Student: The target is an HTH arsR-type domain-containing protein.

Its sequence is: MNTSDALLILSALGHPTRLDAFRLLIRHEPDGLSTGELVDASGLTQSTFSTHLAVMVKAGLVLSEKRGRQQIQRANLDALRGLMIYLAKDCCQGRAELCEPLLAELTCC

The starting nanobody, numbered sequentially along its chain, is: DVQLVESGGGLVQPGGSLRLSCAASGFTFAISAMGWFRQAPGKEREFIGAIAAIGGQTFYAISEKGRFTISRDNSKNTLYLQMNSLRPEDTAVYYCAKVKVSGSEENVTVDYWGQGTLVTVSS

Structure prediction before any mutation:
């Protein structure tokens, strides 16, 4: 993951609707949610929410899949992993003990 | 079975404050928009406001703007209404509702109603 990719993802998450939508999709893995369910959850019009969804898809945060007549949206966990590694890579510059508190927090769930 | 149970109603003096709660069950609260309505004696049920499930978007009736605040706690499946600067004309039965909102307080439809809680504002 390069700096440009990381900035695109961070910018996409820098909005309450998009951040909350992404977190909701994570909680609904692996099934995802339909576009209609996300629109309803947001309280926005379909056209306004579709603009937010396009930003998230372009950033690689959301994977779209057609199931019958519905578009299903899923969180891209590979993108999340890539961002987390990008942010933390310098923490582990030869000092693995510096990352241990972070790793411990993630495994307690 | 959808259940919406309001609490926190009661008697309050003019100028006072009150916080209503609505405990929700029987549906996925975290993806549902929620709203508050009220019905004063002899009047039609009127919209107070709604809150989206995500993004923090709120929709208020213009007349209630600034005195009432809607919030939610998805971890507790609970909707709240904070009412400040209460007046005798705020006396009503207050209803929690599961709603659909599409960008505007004028585009609110109700899927399920709560049981209601009475708020009386009187000296």
């Amino acid at each position: 993951m390069n700096t440009s990719d990381a900035l695109l993802i961070l910018s996409a998450l820098g909005h309450p609707t998009r951040l909350d939508a992404f977190r909701l999709l994570i909680r609904h893995e692996p099934d995802g949610l339909s576009t209609g369910e996300l629109v309803d959850a947001s309280g926005l019009t379909q056209s306004t929410f579709s603009t937010h969804l396009a930003v998230m898809v372009k950033a690689g945060l959301v994977l779209s899949e057609k199931r019958g007549r519905q578009q299903i949206q899923r969180a891209n966990l590979d993108a999340l992993r890539g961002l987390m590694i990008y942010l933390a890579k310098d923490c582990c510059q030869g000092r693995a003990e510096l990352c241990e508190p972070l790793l411990a927090e993630l495994t307690c769930c | 079975d959808v259940q919406l149970v309001e609490s926190g109603g009661g008697l309050v003096q003019p100028g006072g404050s009150l916080r209503l709660s609505c405990a929700a069950s029987g549906f996925t609260f975290a993806i549902s928009a929620m709203g508050w309505f009220r019905q004063a004696p002899g009047k039609e049920r009127e919209f107070i406001g709604a809150i989206a499930a995500i993004g923090g978007q709120t929709f208020y009736a213009i007349s209630e703007k600034g005195r009432f605040t809607i919030s939610r706690d998805n971890s507790k499946n609970t909707l709240y209404l904070q009412m400040n600067s209460l007046r005798p004309e705020d006396t009503a039965v207050y209803y929690c509702a599961k709603v659909k909102v599409s960008g505007s307080e004028e585009n609110v439809t109700v899927d399920y109603w709560g049981q209601g809680t009475l708020v009386t504002v009187s000296s």

All structures and binding effects here are computed rather than measured, however plausible they seem.

What does the binder mutation G55->E do?

Tutor: It makes the modelled interaction much weaker. G55, in CDR2, forms a hydrogen bond from its backbone to target D20. With glutamate there, the binder has no reliable placement, so there are no new contacts to compare. A negative charge near D20 may be hard to accommodate in this setting. The starting design stays.

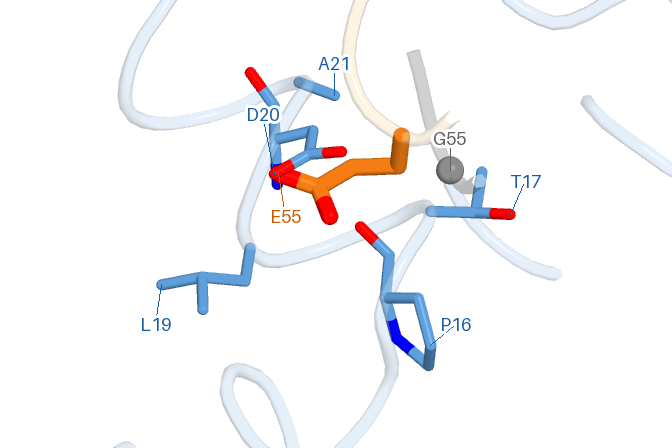
G55->E is laid onto the earlier pose near target P16, T17 and D20, with the old side chain gray, the new one orange and target residues blue. Dashes in these pictures mark polar contacts in a single prediction; a bond that most other predictions lack is treated as absent in the text.

Student: How about A53->Y/F59->L, both in CDR2?

Tutor: That variant comes out far behind in the prediction. Binder A53 rests against target A41, their backbones joined by a hydrogen bond, while binder F59 only grazes target G43. After the mutations, the pose is uncertain. Tyrosine may be too bulky for such a close approach, but its effect cannot be separated from that of the leucine.

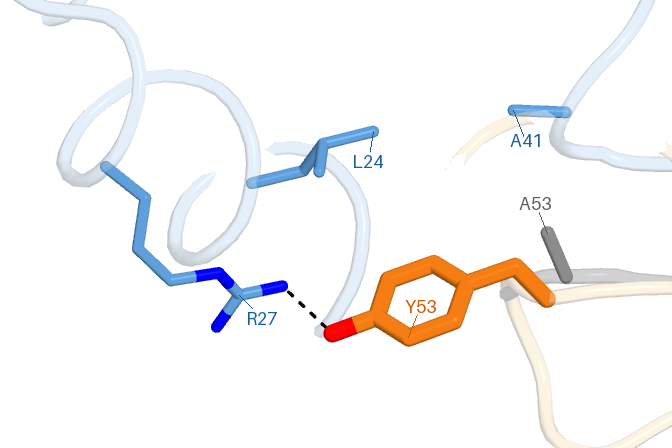
A53->Y is shown with target L24, R27 and A41.

Student: What happens in CDR3 with V101->Q/S102->Y?

Tutor: The pair is predicted to destabilize the complex. Both original residues lightly touch the target loop at G43 and L44, and S102 also brushes target T45. The larger replacements give no dependable pose, so the contacts do not reveal which mutation is responsible.

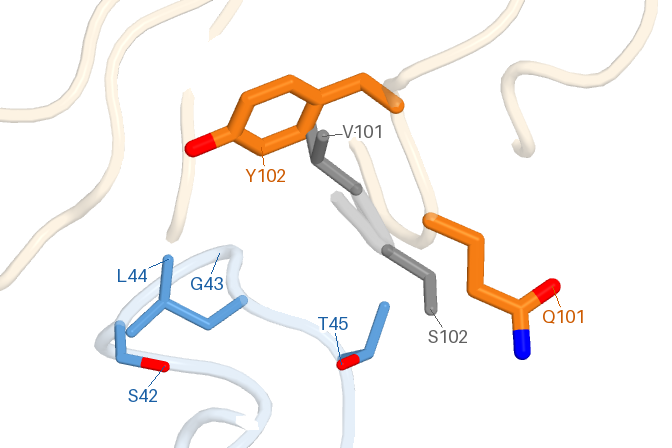
V101->Q/S102->Y is overlaid on the earlier pose beside target S42, G43, L44 and T45.

Student: And a small polar side chain, G55->S?

Tutor: The modelled interaction gets far weaker. Glycine's backbone hydrogen bond to target D20 can no longer be confirmed, because the binder's position is unresolved. Serine adds little bulk, so the cost could involve backbone geometry, since glycine adopts angles that other residues find difficult.

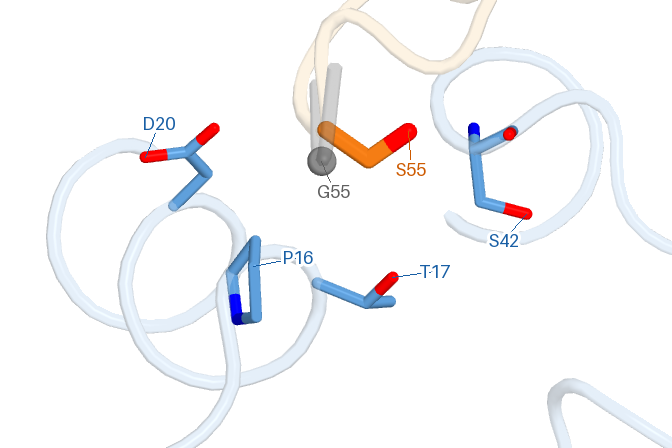
G55->S is placed on the earlier pose near target P16, T17, D20 and S42.

Student: How does G103->M fare?

Tutor: It falls far behind the starting design in the prediction. G103, in CDR3, shares a backbone hydrogen bond with target G43, and the methionine variant has no clear docking arrangement. Such a bond brings the chains close together, and I would infer that a long side chain disturbs either that approach or the loop's shape.

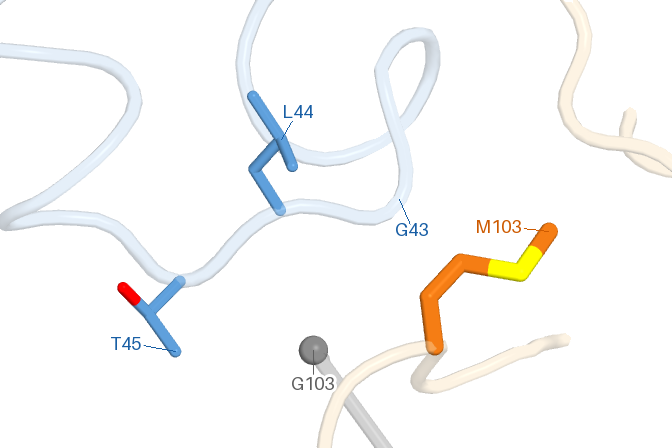
G103->M appears beside target G43, L44 and T45.

Student: What about I31->L/A52->I?

Tutor: Together they are predicted to destabilize the complex greatly. I31, in CDR1, makes hydrophobic contact with target L24, and A52, in CDR2, sits against target S42. Neither replacement can be positioned with confidence. Both remain nonpolar, which suggests a problem of shape or size, though it could lie at either position.

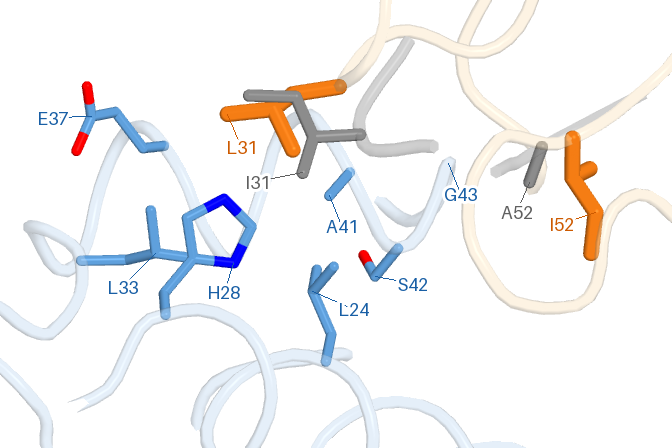
I31->L/A52->I is shown with target residues including L24, L33, E37 and S42.

Student: What does an aromatic residue do, as in I54->W?

Tutor: It leaves the modelled interaction much weaker. I54, in CDR2, nestles among target D20, A21, A41 and S42, and its backbone bonds to that of A41. The tryptophan variant yields no trustworthy pose. Its broad, rigid rings probably fit poorly among the helical residues that surround isoleucine.

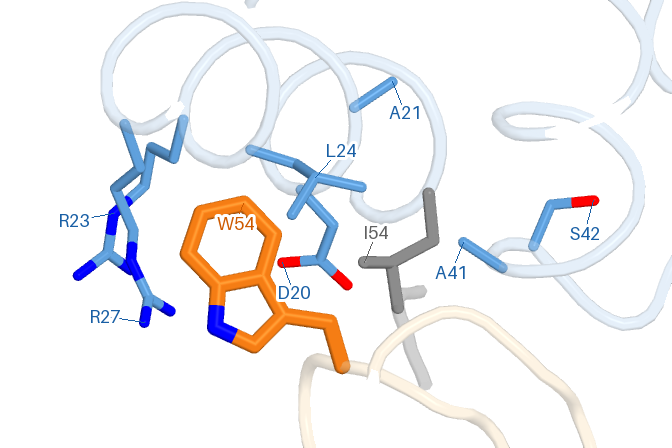
I54->W is drawn among target D20, A21, L24, A41 and S42.

Student: And V101->E on its own?

Tutor: In the prediction, it comes out far behind. Valine only skims target G43 and L44, yet with glutamate the binding arrangement becomes unclear. Those light contacts do not explain so large a loss. One possibility is that a negative charge is unwelcome near target D40.

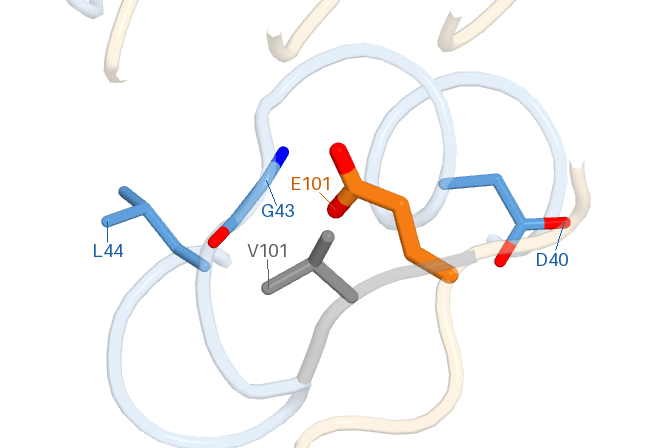
V101->E is shown near target D40, G43 and L44.

Student: What comes of A52->T/V101->L?

Tutor: The modelled interaction gets weaker. Binder A52 originally leans on target S42, with binder V101 at the edge of the adjoining target loop. Both replacements are larger, and the variant has no well-defined pose. Crowding is plausible, but neither mutation is tested alone.

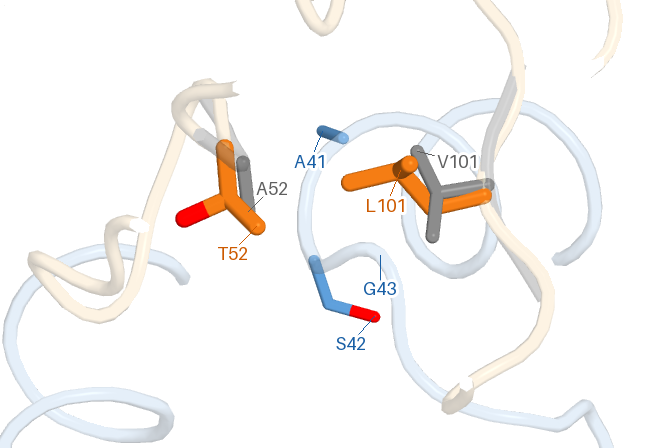
A52->T/V101->L appears with target A41, S42 and G43.

Student: How does G55->V compare?

Tutor: It is predicted to destabilize the complex severely. Where glycine offers its backbone to target D20, valine gives no contacts that can be trusted. Valine branches close to the backbone and restricts its angles, which may distort this part of CDR2, and its side chain cannot form a compensating hydrogen bond.

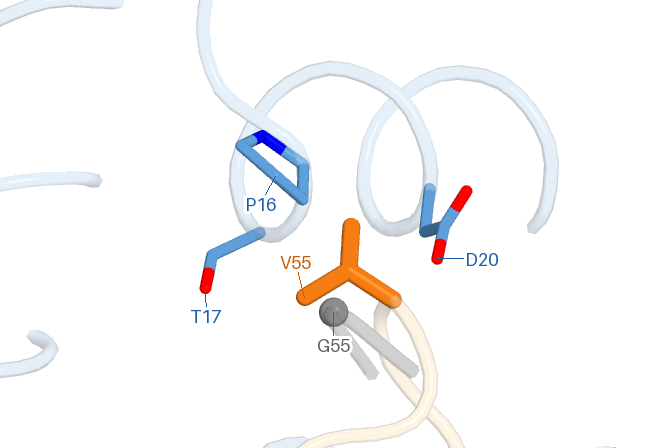
G55->V is superimposed on the earlier pose near target P16, T17 and D20.

Student: What about I54->N?

Tutor: This variant ends up far behind in the prediction. Isoleucine supplies a nonpolar surface against target A21 and A41, whereas the asparagine variant cannot be placed reliably. Asparagine is roughly similar in size but polar. Taken with the tryptophan result, this suggests that the site needs both hydrophobic character and a suitable shape.

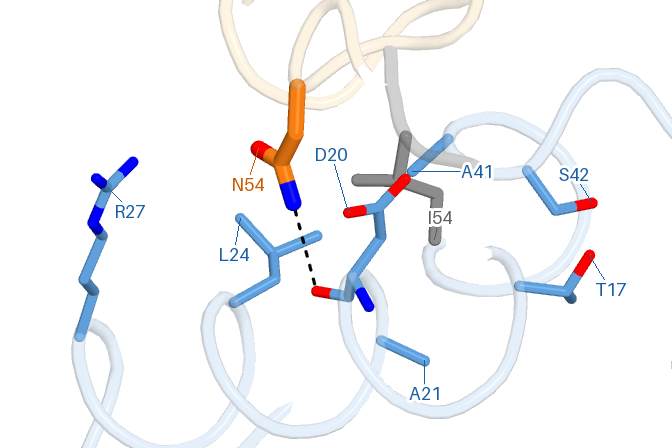
I54->N is shown among target residues including D20, A21, A41 and S42.

Student: And G55->L?

Tutor: The modelled interaction becomes much weaker. The pose is again in doubt, and with it the backbone hydrogen bond to target D20. A purely nonpolar side chain may be a poor neighbor for target T17 and D20.

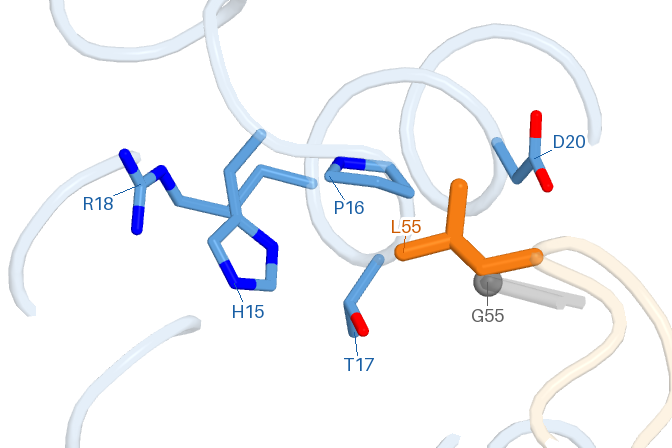
G55->L is laid onto the earlier pose beside target H15, P16, T17, R18 and D20.

Student: What does A53->V do?

Tutor: It is predicted to destabilize the complex by a large margin. Alanine lies against target A41 with their backbones bonded, and no convincing arrangement emerges for valine. Because this mutation stands alone, it points to position 53 itself as sensitive, probably through lack of room. The starting design is still the best design so far.

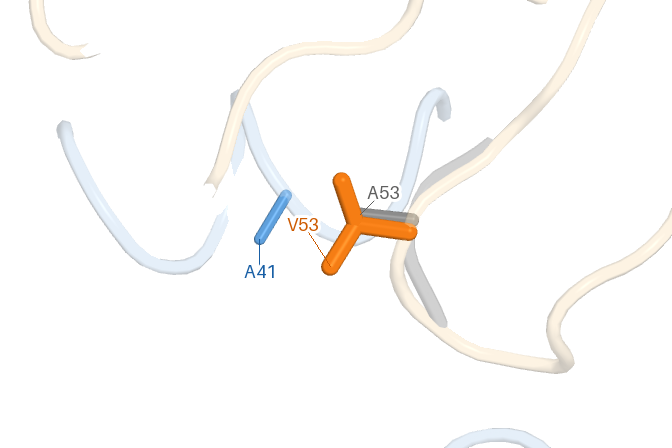
A53->V is drawn next to target A41.

Student: What happens with G55->E/S102->R?

Tutor: The pair comes out ahead in the prediction and becomes the best design so far. Where serine only brushes the target loop, R102 lies against target V39 and forms a salt bridge with target D40. E55 keeps the backbone hydrogen bond to target D20, while contacting P16 and hydrogen bonding to T17 on the same helix. Elsewhere, binder I31 gains target L33 and E37, binder I54 gains target L24, and binder A52 loses its contact with target S42.

G55->E alone is strongly unfavorable in the prediction, so its effect depends on context. Arginine may anchor a pose in which glutamate can make useful contacts, and it also offsets the added charge. Without S102->R alone, we cannot tell whether glutamate helps or is merely tolerated. Both mutations carry forward.

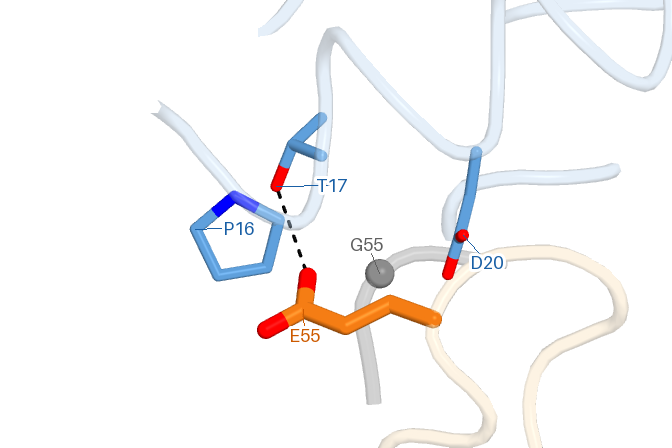
G55->E is shown with target P16, T17 and D20.

Student: On that background, what does I31->R do?

Tutor: It makes the modelled interaction far weaker. Binder I31 now fits against target L24, L33 and E37, and arginine leaves the pose unsettled. Although E37 could in principle pair with a positive charge, the leucines probably favor a compact hydrophobic partner. Isoleucine stays.

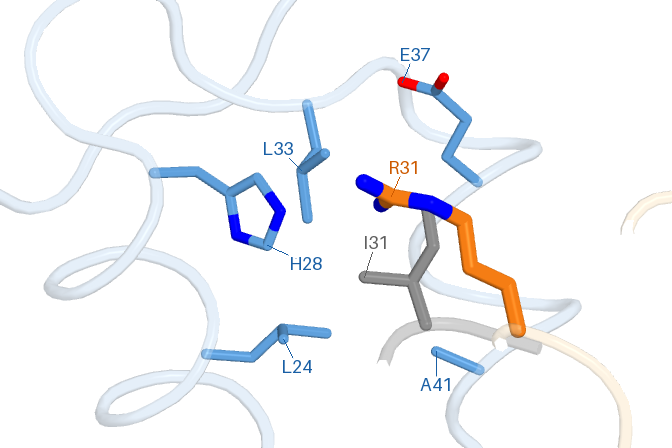
I31->R appears among target L24, H28, L33, E37 and A41.

Student: And its CDR1 neighbor, A30->D?

Tutor: That mutation is predicted to stabilize the complex greatly. Alanine makes only glancing contact with target L24, but aspartate forms a salt bridge with target R27 and a hydrogen bond to target H28. Binder I31 also gains contact with H28. The carboxylate appears to complement the polar, positively charged rim beside the hydrophobic patch. D30 joins E55 and R102 in the best design so far.

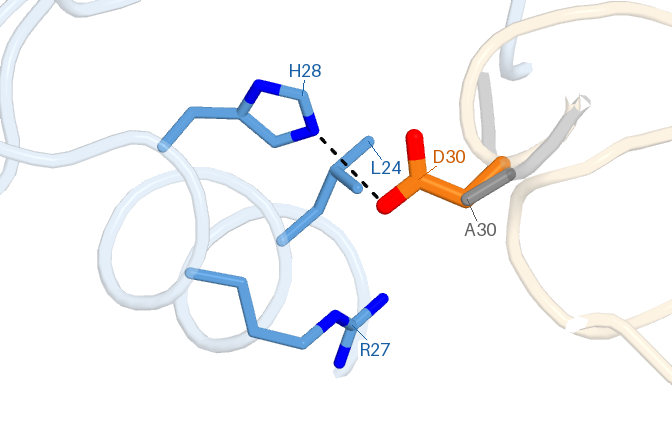
A30->D is shown beside target L24, R27 and H28.

Student: What is the effect of E106->D?

Tutor: The modelled interaction is essentially unchanged. Neither residue at this CDR3 position keeps up any contact with the target, so shortening the side chain while retaining its charge presumably alters little at the interface. The best design so far keeps E106.

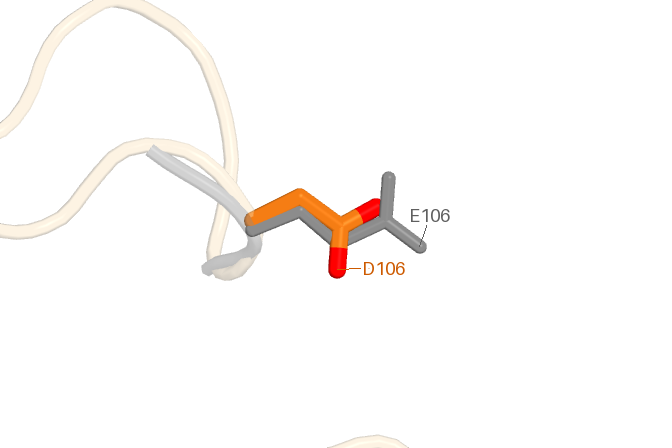
E106->D is shown with no target residue close enough to draw.

Student: How about D30->L/A53->G?

Tutor: It comes out far behind in the prediction and is not kept. Leucine cannot reproduce aspartate's polar bonds to target R27 and H28. Glycine removes the methyl group beside target A41 and may loosen the backbone that bonds to it. The resulting pose is unreliable, and either mutation, or both, could account for the loss.

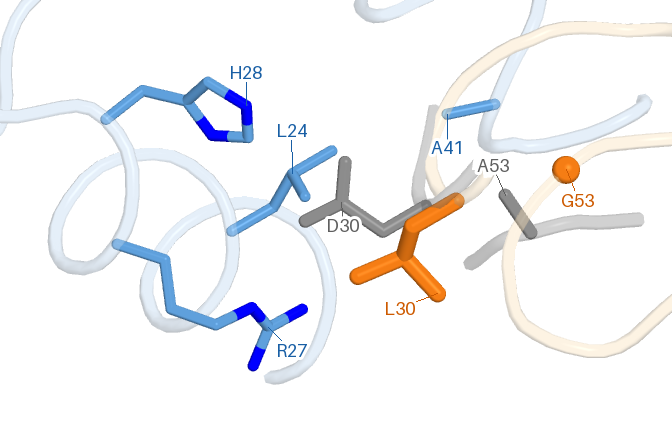
D30->L/A53->G is drawn with target L24, R27, H28 and A41.

Student: What does Q57->K do in CDR2?

Tutor: The modelled interaction gets stronger, and the mutation is kept. Glutamine has no persistent target contact, and lysine only just reaches target L44. Meanwhile, binder E55 settles against target T17 and gains a hydrogen bond to its backbone. Lysine's own contact hardly explains the gain, so the effect may be indirect, through loop positioning or overall charge.

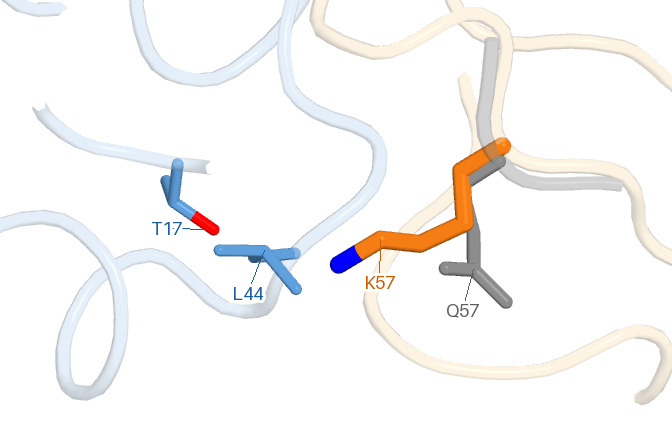
Q57->K is shown with target T17 and L44.

Student: Which design is best overall?

Tutor: The one carrying A30->D/G55->E/Q57->K/S102->R, which comes out far ahead of the start in the prediction and has a confidently modelled interface.

Its sequence is: DVQLVESGGGLVQPGGSLRLSCAASGFTFDISAMGWFRQAPGKEREFIGAIAAIEGKTFYAISEKGRFTISRDNSKNTLYLQMNSLRPEDTAVYYCAKVKVRGSEENVTVDYWGQGTLVTVSS

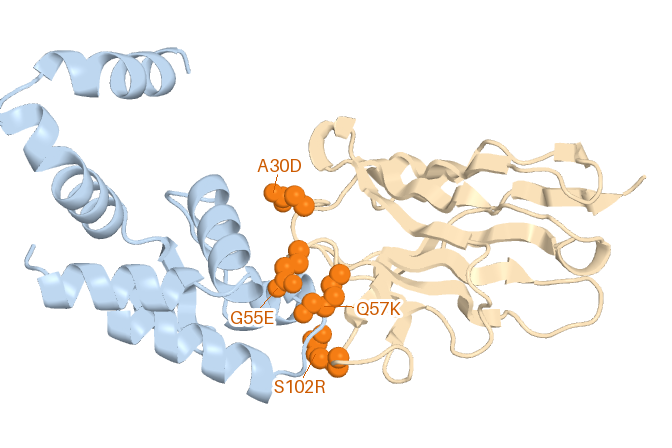
The whole final complex is shown with the target pale blue, the binder pale orange and the side chains that differ from the start as orange spheres.

Student: So what does this target want from a binder?

Tutor: The predictions favor a closely fitted hydrophobic center. In the final design, binder I31 meets target L24, H28, L33 and E37, while binder I54 sits among target T17, A21, L24, A41 and S42. Isoleucine is preferred to arginine at 31, and to tryptophan or asparagine at 54. Small residues are favored where the backbones meet, with binder A53 bonding to target A41 and binder G103 to target G43.

Around that center, they favor charged side chains with suitable partners. Binder R102 pairs with target D40. Binder D30 hydrogen bonds to target H28, although its earlier salt bridge to target R27 is not among the final contacts. Lysine is preferred to glutamine at binder position 57, for reasons that remain unclear. Binder E55 engages target P16, T17 and D20, but it is supported only in designs that also carry R102.

The predictions argue against extra bulk at binder positions 53 and 103, and against putting polar or oversized residues in place of the central isoleucines. On the starting background, they also disfavor glutamate at 101 and a lone change of G55 to glutamate, serine, valine or leucine. The favored binder keeps its snug center and backbone hydrogen bonds, and adds complementary polar contacts at the edges.